# Designing a minibinder against a Spartinivicinus STAS/SEC14 domain protein

A tryptophan on a helix marks one end of the binding site on this STAS/SEC14 domain-containing protein from Spartinivicinus. Beyond it lie loops and a leucine-rich helical surface, which a 74-residue minibinder meets mainly with its third helix. All structures and binding outcomes here are computed, and none comes from an experiment.

Target sequence: MLEIFPLISDKIIAIEVDGKIEKIDVDRLIKIIDDKLKHHSQLNIFVEMKNFSGIALDALIEELKFALSHFKKFGKKAIVSDKAWIEKAVVISDKLFPSIEVQSFAPEEREKAIEWLAE

Starting binder: MPTLEELLERFRREFRSEAPGASPLERARIAQEVADEIAEEAREKAGPEDDELLDEFRFRAYLYAYKQILFPDQ

Predicted starting complex, target first:
């Protein structure tokens, strides 16, 4: 499941991932991003990764179609997680869209992540 | 319970046996199906302590499927 929550900055999309990502999660996220892009030329992403149990195939396809047409609209992505493997996963993920700056943060660094996205 | 590297090696082997001739989207679908099968079999033998290992495996398979669509010649 993917939840969207507010942060102080209107240019930061904040999401929490806990479990499996379904197509309805992706559809809601895309709608929010499209609405924010009416008022901003670039957005940043804040992700709290609690658990990742996979992504439905139709959700993956929809997310990939969106990413291919919009990847230049994103500058920075911060991933907050207590999972040791997430740092390695970030290195792999960063190669998929080189124009997007990606960093991982520990849970106690959550405020540092938000400050980095506001730079 | 298999290690992460054993799960990934099995995933790569089974994907290679099923993927020849497939389009990039079909390769992504095959990758997810192979990963799901492997994870379900491993889950039958796993305890709660293996949750993080299986989550990492699924994410690595997700990235592999993502790569198959973005960089089909790789």
């Amino acid at each position: 499941m993917l939840e969207i929550f507010p942060l102080i900055s209107d240019k930061i999309i904040a999401i929490e991932v806990d479990g499996k990502i379904e197509k309805i999660d992706v559809d809601r996220l895309i709608k929010i991003i499209d609405d924010k892009l009416k008022h901003h030329s670039q957005l940043n992403i804040f992700v709290e990764m609690k658990n990742f149990s996979g992504i439905a195939l139709d959700a993956l396809i929809e997310e990939l179609k969106f990413a291919l047409s919009h990847f230049k609209k994103f500058g920075k992505k911060a991933i907050v997680s207590d999972k040791a493997w997430i740092e390695k996963a970030v290195v792999i993920s960063d190669k998929l869209f080189p124009s997007i700056e990606v960093q991982s943060f520990a849970p106690e660094e959550r405020e540092k992540a938000i400050e980095w996205l506001a730079e | 319970m298999p290690t992460l590297e054993e799960l990934l090696e099995r995933f790569r082997r089974e994907f290679r046996s099923e993927a020849p001739g497939a389009s990039p989207l079909e390769r992504a679908r095959i990758a997810q199906e192979v990963a799901d099968e492997i994870a379900e079999e491993a889950r039958e033998k796993a305890g709660p302590e293996d949750d993080e290992l299986l989550d990492e495996f699924r994410f690595r398979a997700y990235l592999y499927a993502y790569k198959q669509i973005l960089f089909p010649d790789q």

Each design changes the baseline, the best binder so far, and is compared with it.

## Q32S+Y62N

The binder's Gln32, on helix 2, hydrogen-bonds to the backbone of target Ile55 and touches Leu57 and Leu60. Its Tyr62, on helix 3, covers target Phe52, Ile55 and Leu60. Shortening both is predicted to weaken binding. The model cannot place this binder reliably, perhaps because small polar side chains leave that hydrophobic patch uncovered.

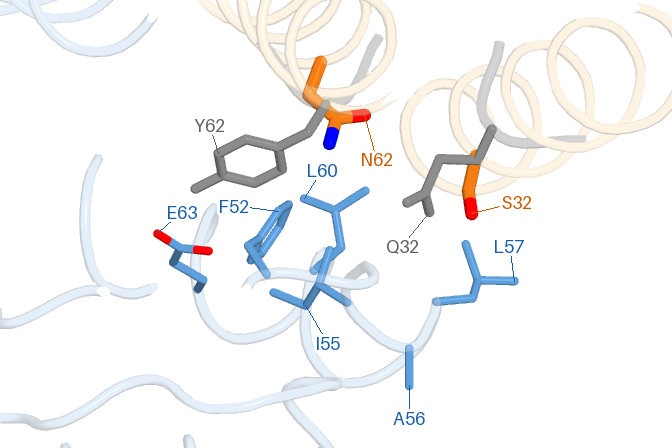
Q32S+Y62N near target Phe52, Ile55, Leu57 and Leu60, with old side chains gray, new ones orange and target residues blue. In every panel, a dashed line is a polar contact in that particular model; the discussion ignores those that don't recur across predictions.

## E56Q+R58Q

On helix 3, Glu56 lies against the target's Trp85 and Arg58 against its Ser53. With both turned into glutamine, the design is a poorer predicted binder. No dependable complex emerges, so either lost charge could be responsible.

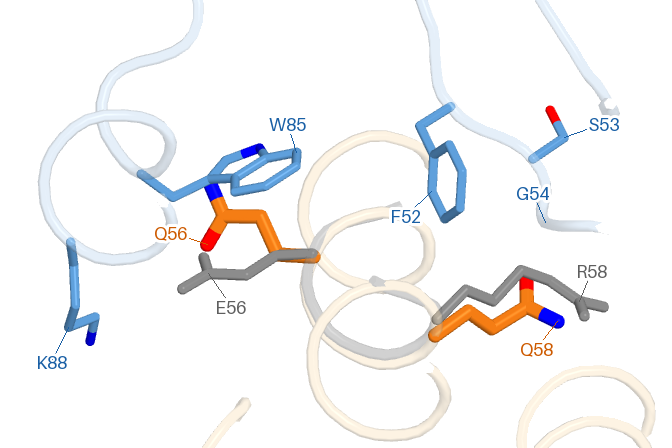
E56Q+R58Q laid onto the baseline pose, near target Ser53, Trp85 and Lys88.

## R60L+Y66L

Arg60 touches target Ile92. Tyr66 sits among target Leu60, Leu64, Leu96 and Phe97 and hydrogen-bonds to Glu63. Leucine at both helix 3 positions leaves predicted binding about the same, and the baseline stays. The first leucine adds target Ala89, while the second keeps only Leu64 and Phe97. Gains and losses may cancel.

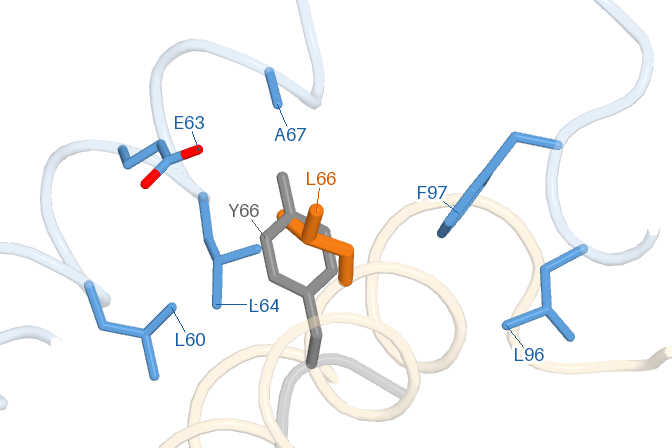
Y66L beside target Glu63, Leu64, Leu96 and Phe97.

## E52P+A65L

Both changes fall on helix 3, where Glu52 meets target Lys83 and Trp85, and Ala65 grazes target Leu60. The predicted effect is negative, and the binding mode becomes uncertain. Proline could disturb the helix, or leucine could crowd a tight space.

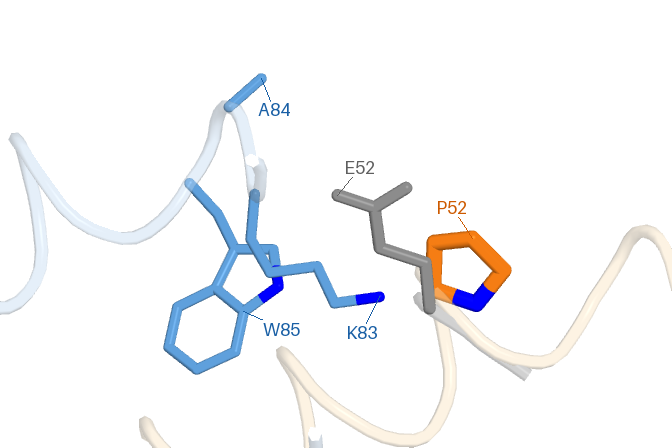
E52P laid onto the baseline pose, near target Lys83, Ala84 and Trp85.

## D55E

Asp55, on helix 3, touches only the target's Phe52. Lengthening it by a methylene is predicted to strengthen binding greatly, and this design becomes the baseline. Glu55 hydrogen-bonds to the backbone of target Phe52, forms a salt bridge with Lys83 and touches Asn51 and Trp85. The charge is unchanged, so reach is the likely explanation: the carboxylate now gets to partners that aspartate misses.

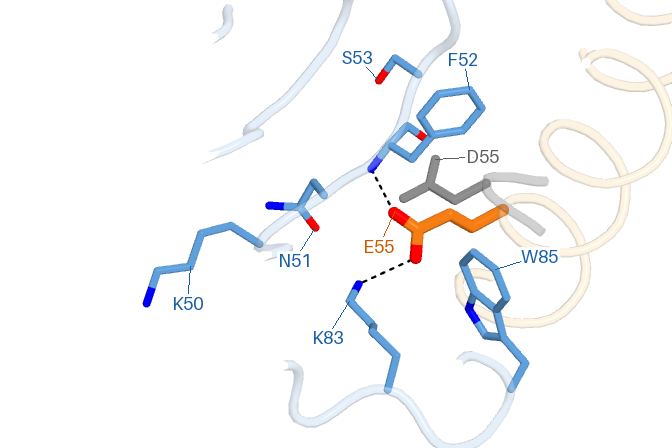
D55E among target Asn51, Phe52, Lys83 and Trp85.

## E55I

Isoleucine replaces the glutamate that links the target's Phe52 backbone and Lys83. The result is a far poorer predicted binder, with no trustworthy placement. A hydrocarbon side chain can make neither polar bond, which probably accounts for the loss.

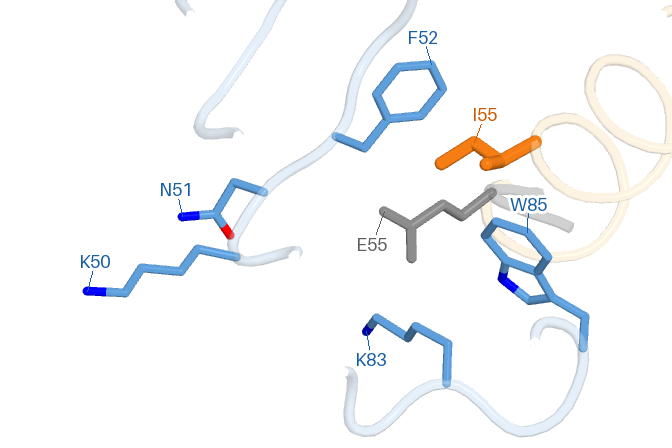
E55I near target Asn51, Phe52, Lys83 and Trp85.

## E55D+Y66R

Glu55, bonded to target Phe52 and Lys83, returns to aspartate, and arginine replaces Tyr66 beside target Glu63 and its hydrophobic neighbors. The pair is predicted to weaken binding. The binder shifts, and Asp55 touches only target Trp85. Arg66 forms a salt bridge with target Glu63 and keeps Leu64, but loses Leu60, Leu96 and Phe97. Given the D55E result, the shorter acid is a likely contributor, though arginine's share is unknown.

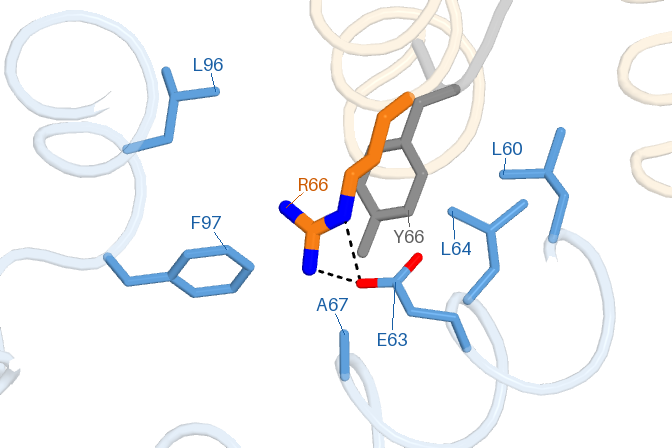
Y66R beside target Glu63, Leu64, Leu96 and Phe97.

## Y66K

Lysine alone now replaces Tyr66, which hydrogen-bonds to target Glu63 amid leucines and Phe97. The predicted effect is neutral, so the baseline keeps tyrosine. Lys66 runs along target Leu60, Leu64 and Leu96 and ends in a salt bridge with Glu63. That charge pair may offset the loss of the ring and its Phe97 contact.

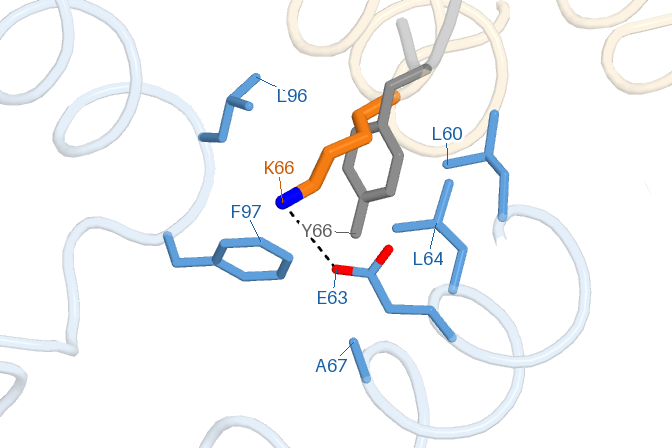
Y66K beside target Leu60, Glu63, Leu64 and Leu96.

## E55D+F59P

Glu55 again gives up the length that reaches target Lys83. Proline replaces Phe59, which lies among target Phe52, Trp85 and Ala89. The predicted effect is strongly negative, and the model finds no convincing complex. Shortening the acid, removing an aromatic ring and putting proline mid-helix could all contribute.

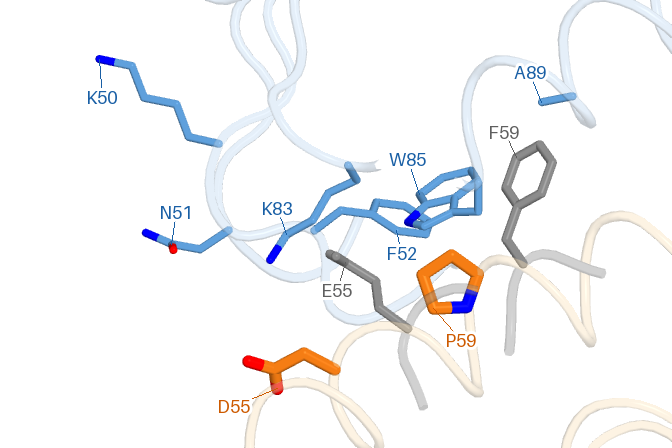
E55D+F59P near target Phe52, Lys83, Trp85 and Ala89.

## L70F

At the end of helix 3, Leu70 nestles against target Leu64, Leu68, Leu96 and Phe97. Phenylalanine here is predicted to weaken binding sharply. Its contacts cannot be read with confidence, but the larger ring may lack room beside the binder's Tyr66, which touches much of the same surface.

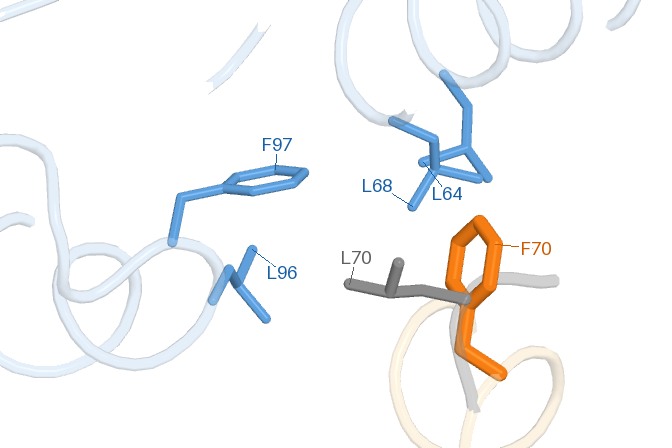
L70F laid onto the baseline pose, near target Leu64, Leu68, Leu96 and Phe97.

## Y62I

Tyr62 rests on the target loop formed by Phe52, Gly54 and Ile55. Isoleucine in its place gives a poorer predicted binder. It keeps target Phe52 and Ile55 but loses Gly54, and the binder's Arg58 leaves target Ser53. A short branched side chain probably covers this loop less well than a ring.

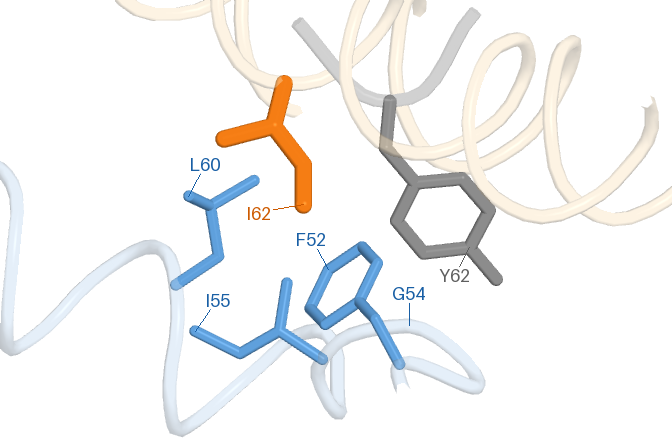
Y62I against target Phe52, Gly54 and Ile55.

## E52F

The binder's Glu52, which now touches only target Lys83, becomes phenylalanine. The predicted effect is large and negative, leaving the binder's position unresolved. An acid may suit the neighborhood of this lysine better than a bulky nonpolar ring does.

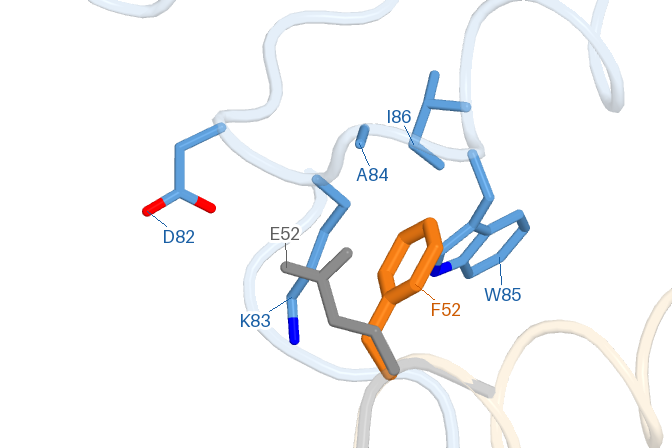
E52F laid onto the baseline pose, near target Asp82, Lys83 and Trp85.

## Y62F

This change removes just the hydroxyl from Tyr62, whose side chain lies over target Phe52, Gly54 and Ile55. It is predicted to weaken binding. The ring still meets target Phe52 and Ile55, and trades Gly54 for Leu60. A polar group on the ring may matter, although the contacts offer no clear explanation.

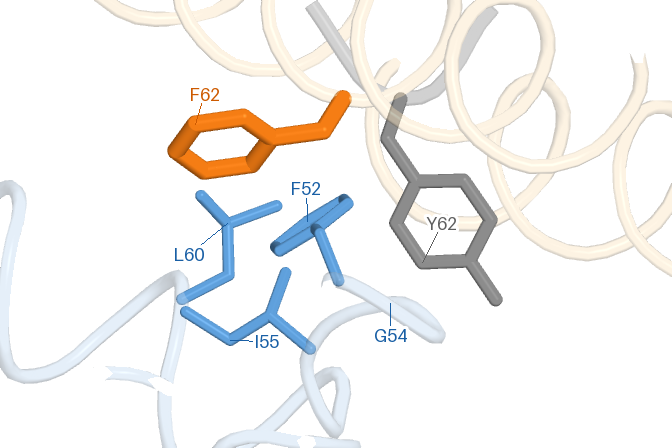
Y62F against target Phe52, Gly54, Ile55 and Leu60.

## E56I+K67V

Glu56 flanks target Trp85, and Lys67 lies against target Leu96. Isoleucine and valine at these positions make a much poorer predicted binder, without a reliable binding mode. Both remove a charge, and both are β-branched residues that could destabilize helix 3.

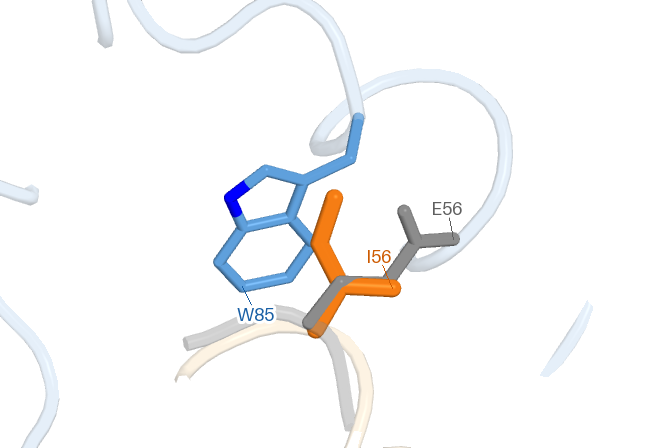
E56I laid onto the baseline pose, beside target Trp85.

## Q32S

Serine alone replaces Gln32, which hydrogen-bonds to the target's Ile55 backbone and touches Leu57. This is predicted to weaken binding severely. Ser32 only brushes those residues, and the binder's Glu55 loses packing against target Asn51 and Phe52. Glutamine's length seems to help seat the binder along this loop.

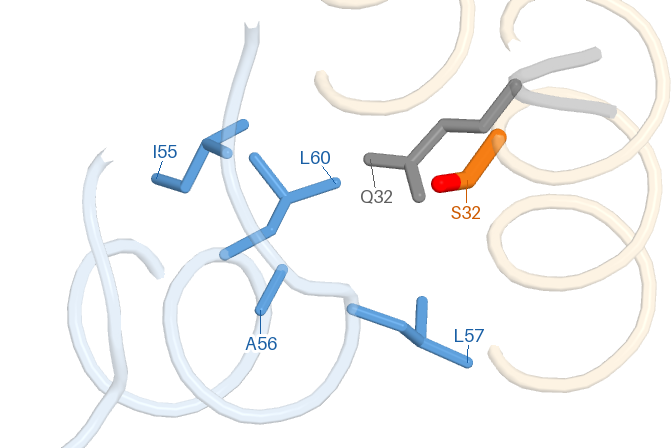
Q32S near target Ile55, Leu57 and Leu60.

## F11L+Y66K

Phe11, on helix 1, has no lasting contact with the target, while Tyr66 meets target Glu63 and the hydrophobic residues around it. Changing them to leucine and lysine gives a better predicted binder, which becomes the baseline.

Lys66 again pairs with target Glu63 and lies along the leucines, while the binder's Gln32 loses its backbone hydrogen bond. Since Y66K alone is neutral, the gain appears to need F11L, by itself or in combination. Leu11 makes no steady target contact either, so it may act through the binder's own packing.

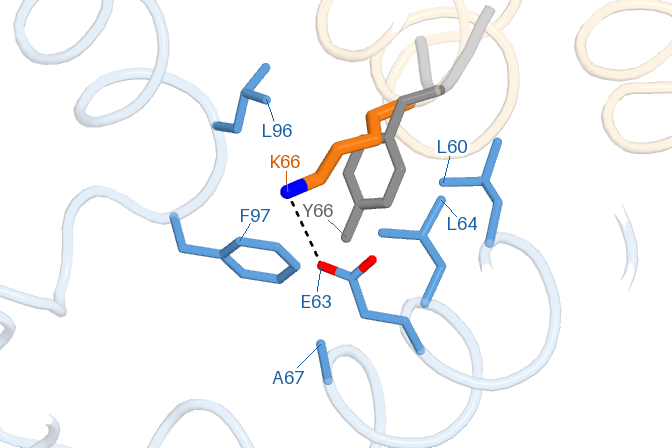
Y66K beside target Leu60, Glu63, Leu64 and Leu96.

## Y62W

In this baseline, Tyr62 touches target Phe52, Ile55 and Leu60 and hydrogen-bonds to Glu63. Tryptophan leaves predicted binding essentially unchanged and is not carried forward. It keeps target Phe52 and Ile55 and reaches Ile21, but gives up Leu60 and the hydrogen bond. The broader ring may compensate for those losses.

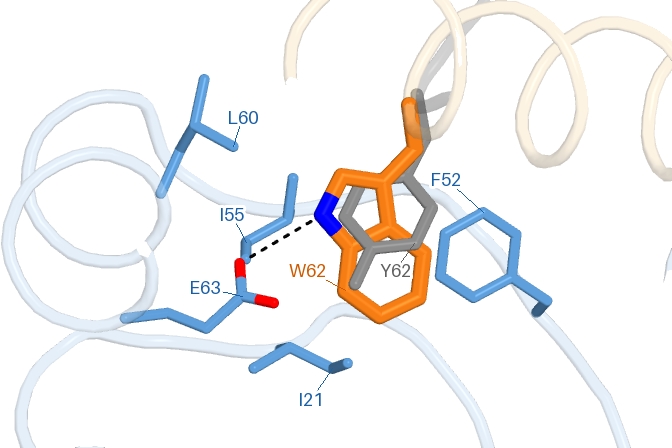
Y62W among target Ile21, Phe52, Ile55, Leu60 and Glu63.

## R58Y+K66V

Tyrosine replaces Arg58, now against target Phe52, and valine replaces Lys66, the partner of target Glu63. The predicted effect is strongly negative. Tyr58 spreads over target Phe52, Ser53 and Gly54, while the binder's Tyr62 loses Phe52. Val66 touches target Leu64, Leu96 and Phe97 but cannot form the salt bridge. Competition between the rings or the lost charges could explain the result.

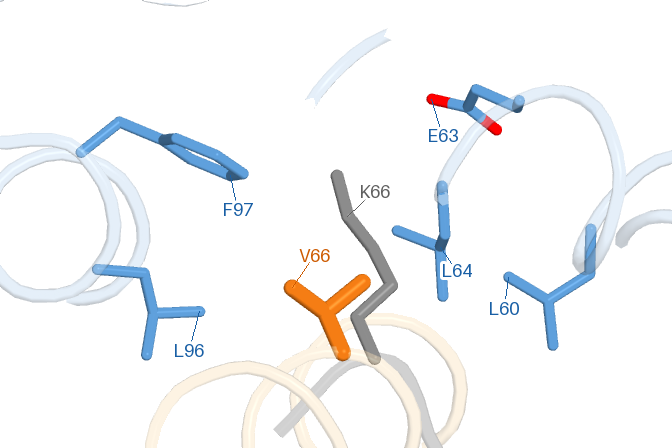
K66V beside target Glu63, Leu64, Leu96 and Phe97.

## L70F with Leu11 and Lys66

Leu70 still touches target Leu64, Leu68, Leu96 and Phe97, and again becomes phenylalanine. On this baseline the change is predicted to strengthen binding, and it is kept. Phe70 settles against target Leu68 and Phe97, while the binder's Gln32 and Glu33 gain contact with target Leu57.

Only F11L+Y66K separates this design from the earlier L70F design. Slender Lys66 no longer touches target Phe97 and plausibly leaves room for the ring, though Leu11 could also play a part.

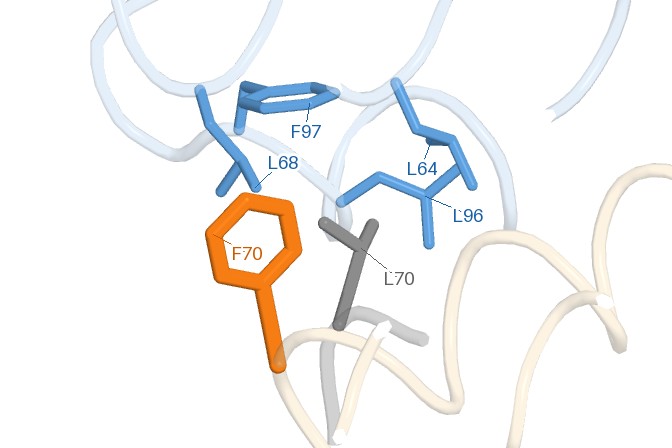
L70F beside target Leu64, Leu68, Leu96 and Phe97.

## The final design

The best design carries F11L+D55E+Y66K+L70F. It is a far better predicted binder than the start, with a confidently modelled interface.

Final binder: MPTLEELLERLRREFRSEAPGASPLERARIAQEVADEIAEEAREKAGPEDDELLEEFRFRAYLYAKKQIFFPDQ

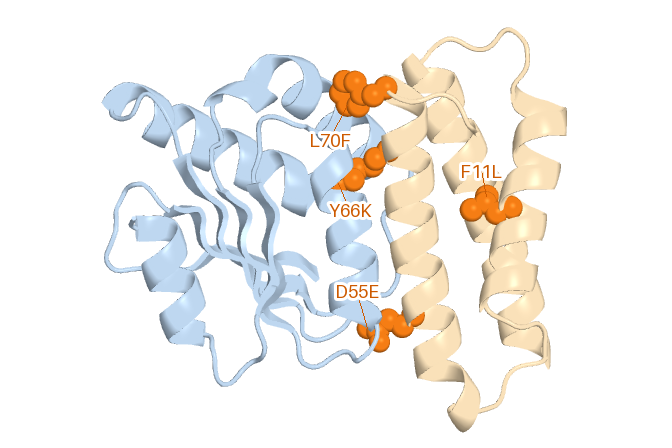
The final complex, with the target pale blue, the binder pale orange and side chains that differ from the start as orange spheres.

## What this target wants

The predictions favor a helix with glutamate at binder position 55, long enough to reach the target's Phe52 backbone and Lys83. This is the largest gain, and both aspartate and isoleucine do much worse. They also favor glutamine over serine at 32, beside target Ile55 and Leu57, and tyrosine or tryptophan over phenylalanine or isoleucine at 62.

The modelled hydrophobic center has Phe59 among target Met49, Phe52, Trp85 and Ala89, and Leu63 against Ala89, Ile92 and Ser93, though neither is changed alone. At 66, tyrosine and lysine both combine nonpolar contact with a polar bond to target Glu63. Phenylalanine at 70 is favored with Leu11 and Lys66 but strongly disfavored with Phe11 and Tyr66, so these positions are best chosen together.

The predictions argue against phenylalanine in place of Glu52. On evidence from paired changes only, they also discourage prolines in helix 3 and removing the charges of Glu56, Arg58 and Lys67.